The target was a bacterial DUF4268 domain-containing protein.

Target sequence: MIRFQVIERRGANLYQVLRGAMRSKELRTFYLAMHGRRVCHTNPSYSGWMRWSHADGVITCQVVSPRQPGTEWRLFSAFVGRLADRFADLIQCVNIQFNGPLPKGPLKRRPKRARRKR

Starting minibinder sequence: MKKRKTYRHLKRYFPEDVTKKQVEQVIKDQIENAKENNANVELHLILDDKISLEDIKEEFKDVEGFKIID

All structures and binding outcomes described here were computational predictions, and none was measured experimentally.

## Trial 1: Gln22His

Binder Gln22, in the first helix, lay against target Ile7, Gly57 and Val58 and hydrogen-bonded to the backbone of Glu8 and Gly57. Gln22His scored far below the starting design, which remained the incumbent. The variant could not be placed reliably on the target. Histidine's rigid ring probably could not reproduce the amide's backbone hydrogen bonds.

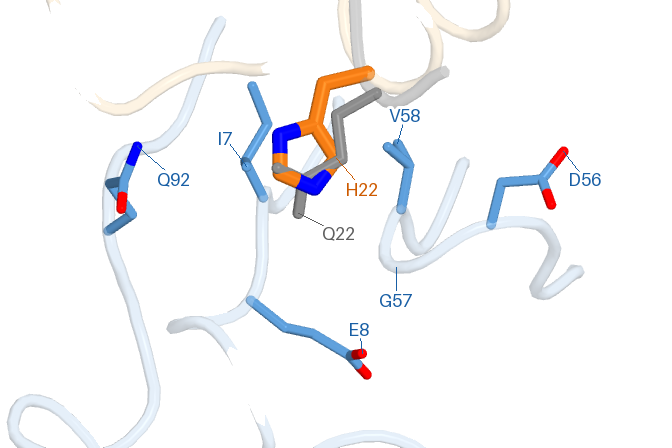
Gln22His near target Ile7, Glu8, Gly57 and Val58, with the old side chain gray, the new one orange and target residues blue. The close-ups each come from a single predicted structure, whose polar contacts are dashed; the text follows the consensus of the predictions, so the two can differ.

## Trial 2: Phe14Arg and Asn33Gln

Phe14Arg replaced a first-strand residue touching target Ile7, and Asn33Gln lengthened a first-helix residue that contacted target Arg3 and Gln97 and hydrogen-bonded to Asn99. The pair came out far behind in the prediction. No dependable binding arrangement emerged, and neither swap could be singled out as the cause.

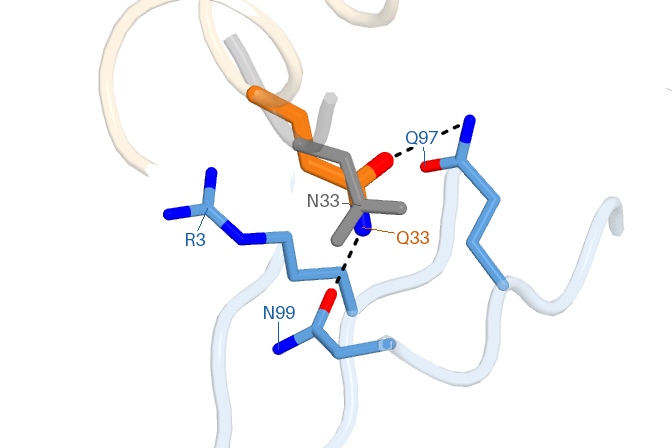
Asn33Gln with target Arg3, Gln97 and Asn99.

## Trial 3: Asp17Gly and Asn33Asp

Asp17Gly altered a binder loop residue with backbone hydrogen bonds to target Arg10 and Gln92, while Asn33Asp put a charge beside target Arg3, Gln97 and Asn99. Together they were predicted to be harmful. Gly17 only grazed target Gln92. Asp33 formed a salt bridge with target Arg3 and a hydrogen bond to Gln97, but the bond to Asn99 disappeared. A more flexible loop or the lost bonds may have outweighed the new charge pair.

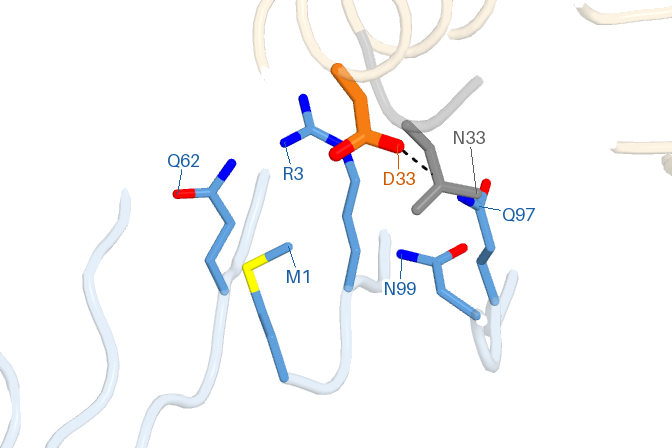
Asn33Asp with target Arg3, Gln97 and Asn99.

## Trial 4: Asp55Glu

Binder Asp55, in the second helix, had no persistent contact with the target. Asp55Glu scored about level with the incumbent and was not kept. Glutamate likewise found no partner, as might be expected for a conservative swap away from the interface.

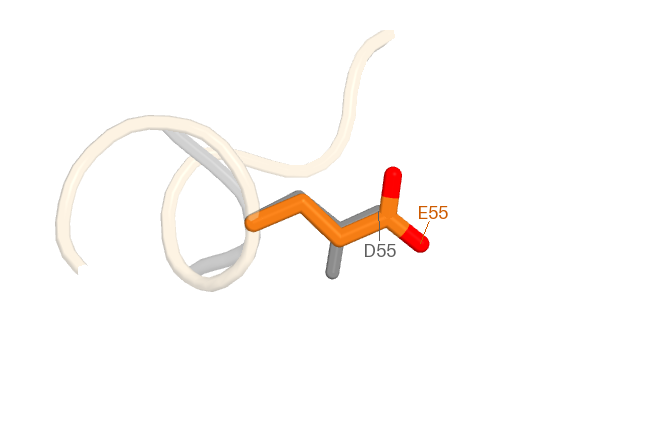
Asp55Glu, with no target residue near enough to draw.

## Trial 5: Gln25Arg

Gln25, in the binder's first helix, rested against target Ala55, Asp56 and Val58 and hydrogen-bonded to Asp56. Gln25Arg came out ahead in the prediction and became the incumbent. Arginine retained the contacts with target Ala55 and Val58 and formed a salt bridge with Asp56, while binder Val26 also reached Val58. The gain plausibly came from pairing the target's negative charge while still covering the nonpolar surface beside it.

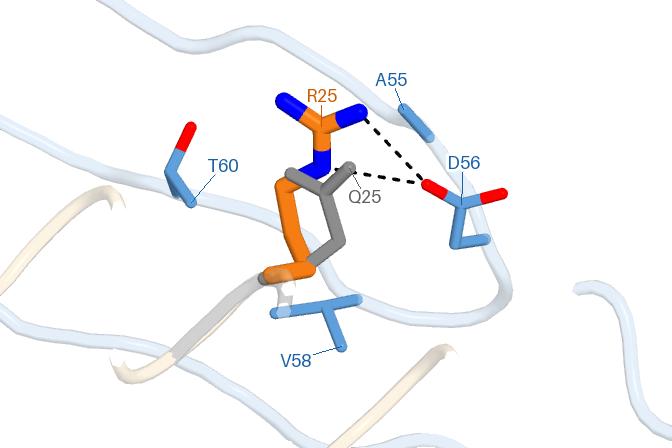
Gln25Arg with target Ala55, Asp56 and Val58.

## Trial 6: Arg8Tyr and Val26Ile

Arg8Tyr replaced a first-strand residue hydrogen-bonded to target Asn99, and Val26Ile enlarged a first-helix residue seated against target Gln5, Ile7 and Val58. The variant scored below the incumbent. Ile26 kept the same partners, but Tyr8 only brushed target Gln97 and Asn99, and binder Asp17 and Lys21 lost contacts with target Gln92 and Asp56, respectively. Either the tyrosine or crowding by isoleucine could have been responsible.

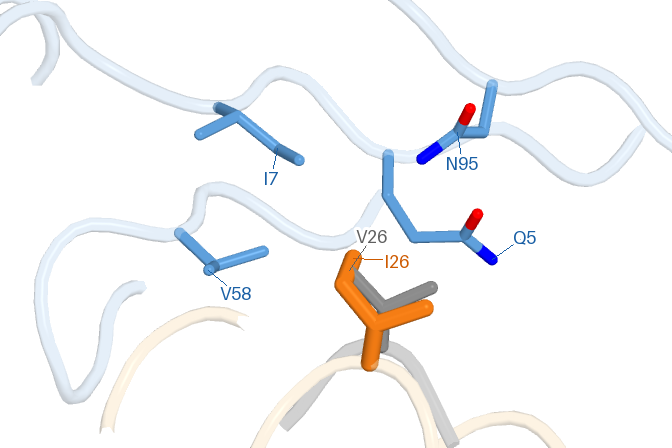
Val26Ile with target Gln5, Ile7 and Val58.

## Trial 7: Phe14Met and Val18Trp

Phe14Met, in the first strand, and Val18Trp, in the following loop, changed two binder residues touching target Ile7. The combination was predicted to be very harmful. Met14 made no lasting contact, whereas Trp18 spread over target Ile7, Gln92 and Cys93 and hydrogen-bonded to Gln92. Binder Pro15 came off target Cys93, and binder Gln22 off Ile7. The bulky indole may have displaced these neighbours, although it was not tested alone.

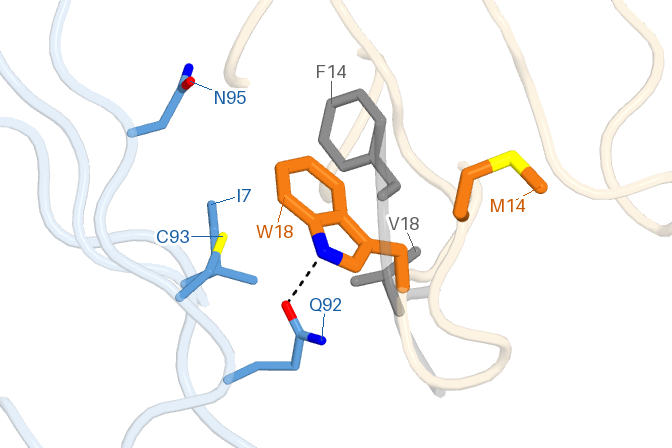
Val18Trp and Phe14Met with target Ile7, Gln92 and Cys93.

## Trial 8: Arg25Lys

The incumbent's Arg25 covered target Ala55 and Val58 and paired with Asp56. Arg25Lys came out behind in the prediction. Lysine touched target Val58 and Thr60, losing both Ala55 and the salt bridge. Positive charge alone thus seemed insufficient, and arginine's reach and broad guanidinium group probably mattered.

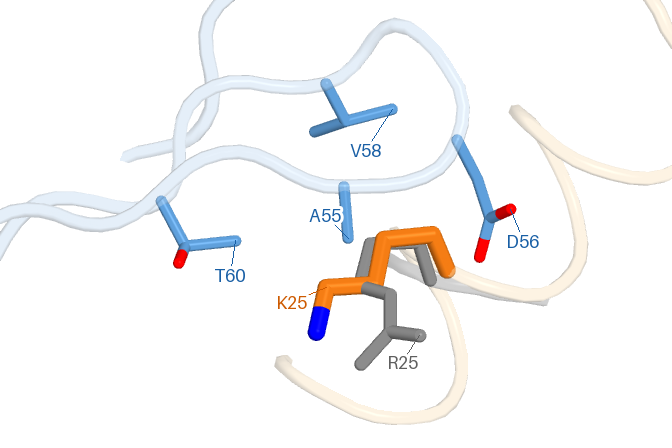
Arg25Lys with target Ala55, Asp56, Val58 and Thr60.

## Trial 9: Gln22Arg

Gln22Arg placed a long, charged side chain where the binder's glutamine bonded to the backbone of target Glu8 and Gly57. It scored far below the incumbent, and its position on the target was uncertain. Arginine may have been too large, and unlike glutamine its side chain cannot accept a hydrogen bond.

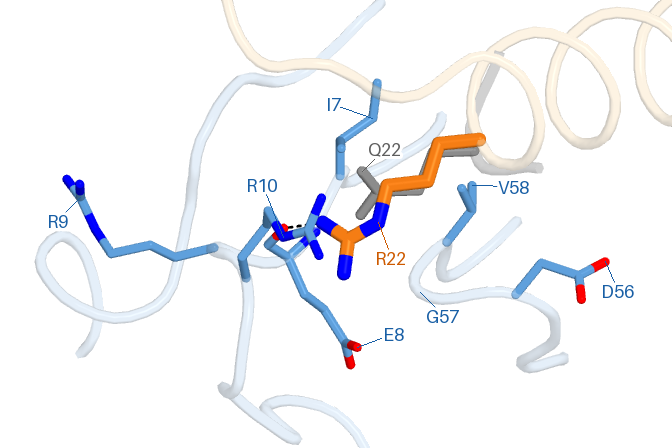
Gln22Arg with target Ile7, Glu8, Arg9, Arg10 and Gly57.

## Trial 10: Phe14Asn

Phe14Asn exchanged the binder's aromatic contact with target Ile7 for a small amide. The swap was predicted to be harmless, but was not carried forward. Asn14 had no stable partner, and binder Arg8 and Arg12 lost their hydrogen bonds to the target. However, binder Tyr13 now lay against Ile7, suggesting that a neighbouring ring could compensate.

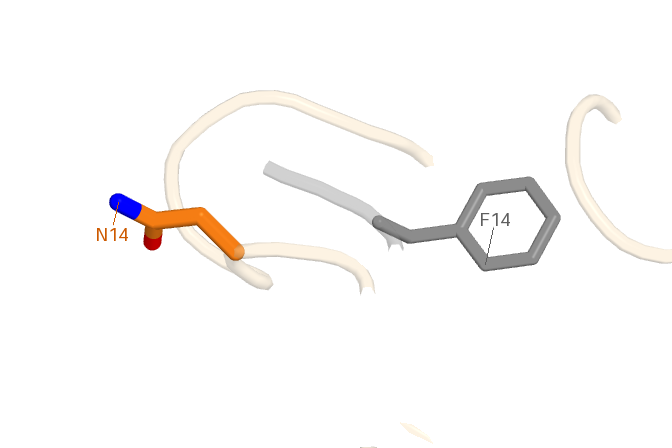
Phe14Asn, with the old binder superimposed on the new pose and no target residue close enough to show.

## Trial 11: Arg12His

Binder Arg12, in the first strand, hydrogen-bonded to target Gln97. Arg12His was predicted to be helpful and joined Gln25Arg in the incumbent. Histidine settled against target Asn95. In the first helix, binder Gln30 gained hydrogen bonds to target Gln5 and Gln97, and binder Asn37 gained one to Asn99. A shorter, largely neutral side chain may have let the helix sit more favorably.

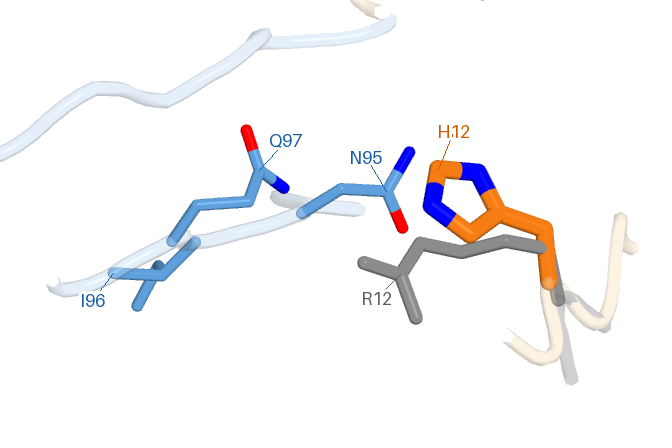
Arg12His with target Asn95, Ile96 and Gln97.

## Trial 12: Pro15Asn and Thr19Trp

Pro15Asn and Thr19Trp both altered the binder loop, where proline rested on target Cys93 and threonine scarcely reached target Arg10. The variant came out far behind in the prediction. Asn15 hydrogen-bonded to target Gln92 and Trp19 lay against Arg10, but the Cys93 contact and binder Asp17's backbone bond to Gln92 were lost. Removing proline's constraint or adding bulk may have distorted the loop.

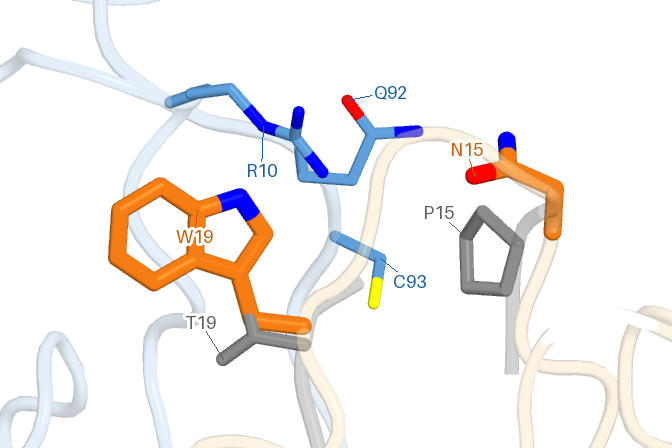
Pro15Asn and Thr19Trp with target Arg10, Gln92 and Cys93.

## Trial 13: Gln22Phe and Asn37Trp

Gln22Phe and Asn37Trp substituted aromatic rings for two first-helix amides, the former bonded to the target backbone at Glu8 and Gly57, the latter to target Asn99. The pair scored far below the incumbent and gave no trustworthy model of the complex. Phenylalanine's inability to make the backbone bonds was a likely cause, though tryptophan could also have contributed.

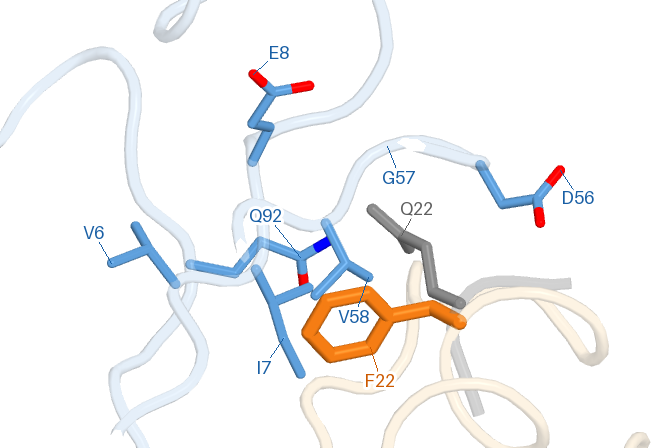
Gln22Phe, superimposed on the earlier design's pose, with target Ile7, Glu8, Gly57 and Val58.

## Trial 14: Gln22His

Gln22His was applied again, now in the binder carrying His12 and Arg25, where glutamine still bonded to the backbone of target Glu8 and Gly57. It was predicted to be strongly harmful. This time histidine sat against target Ile7, Gly57 and Val58 as glutamine had, but without its hydrogen bonds, and binder Asp17 lost its bond to target Gln92. Filling the site was apparently not enough.

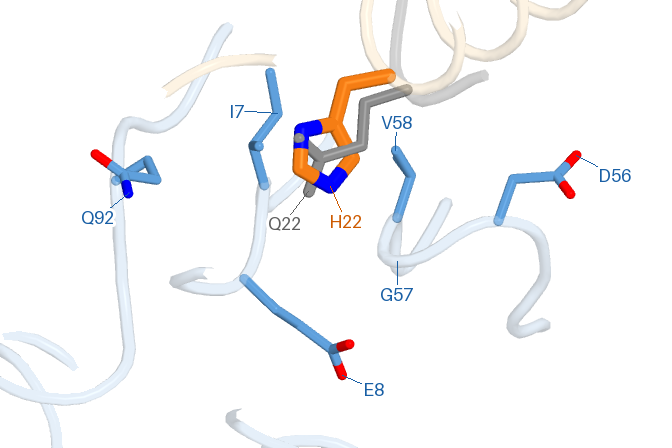
Gln22His with target Ile7, Glu8, Gly57, Val58 and Gln92.

## Trial 15: His12Asn and Asn37Leu

His12Asn shortened the binder residue touching target Asn95, and Asn37Leu replaced the amide hydrogen-bonded to target Asn99. The pair scored above the incumbent, and both swaps were kept. Asn12 made only marginal contact with Asn95, and Leu37 lay against Asn99, while binder Arg8 and Gln30 lost their hydrogen bonds to the target. These contacts did not explain the gain. Leucine's greater helix propensity was one possibility, but neither swap was isolated.

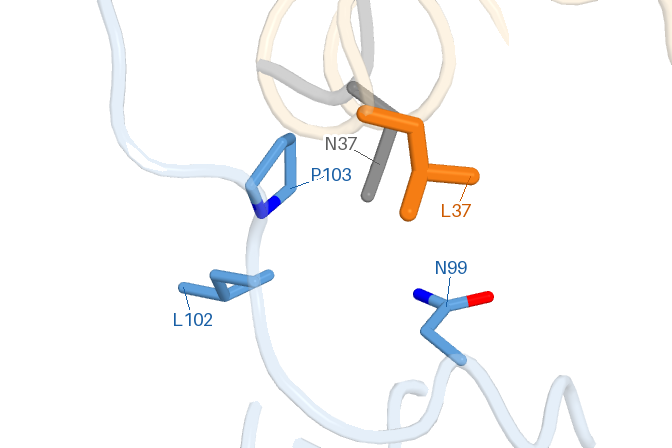
Asn37Leu with target Asn99, Leu102 and Pro103.

## Trial 16: Gln30Tyr

Binder Gln30, in the first helix, now only skimmed target Gln5 and Gln97. Gln30Tyr came out roughly even in the prediction and was not adopted. Tyrosine leaned on target Gln97, and binder Thr6 and Tyr7 gained contacts around target Leu102, Pro103 and Gly105. Binder Asn33 lost a hydrogen bond to target Arg3, so gains and losses may have cancelled.

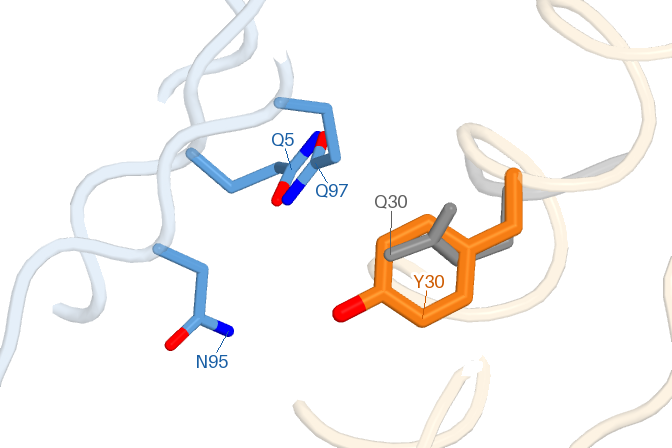
Gln30Tyr with target Gln5, Asn95 and Gln97, the old binder superimposed on the new pose.

## Final design and target preferences

The best design came from trial 15. It carried Arg12Asn, Gln25Arg and Asn37Leu and scored far above the start, with a confidently predicted interface.

Final sequence: MKKRKTYRHLKNYFPEDVTKKQVERVIKDQIENAKELNANVELHLILDDKISLEDIKEEFKDVEGFKIID

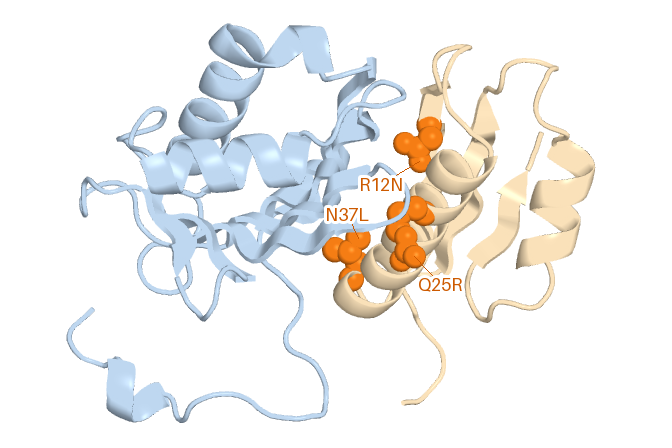
The final complex, with the target pale blue, the binder pale orange and side chains that differ from the start as orange spheres.

The predictions favored an interface carried mainly by the binder's first helix, lying against the target's strands. Position 22 called for glutamine, apparently for its hydrogen bonds to the backbone of target Glu8 and Gly57. At position 25, arginine paired with target Asp56 and was preferred to glutamine or lysine. Binder Val26 covered target Ile7 and Val58, and binder Asn33 bonded to target Arg3 and Asn99. The binder's acidic Asp29 and Glu36 formed salt bridges with target Arg3, and Glu36 also with Arg51, although neither was varied.

Elsewhere, the predictions favored a side chain shorter than arginine at binder position 12, and leucine at 37 in combination with Asn12. Binder Phe14 could give way to asparagine when Tyr13 took over its contact. They also favored keeping the loop's Pro15, Asp17 and Val18 against target Cys93, Gln92 and Ile7, respectively. The changes to avoid were replacing Gln22 above all, shortening Arg25 to lysine and, on the evidence of paired swaps only, putting tryptophan or glycine into that loop.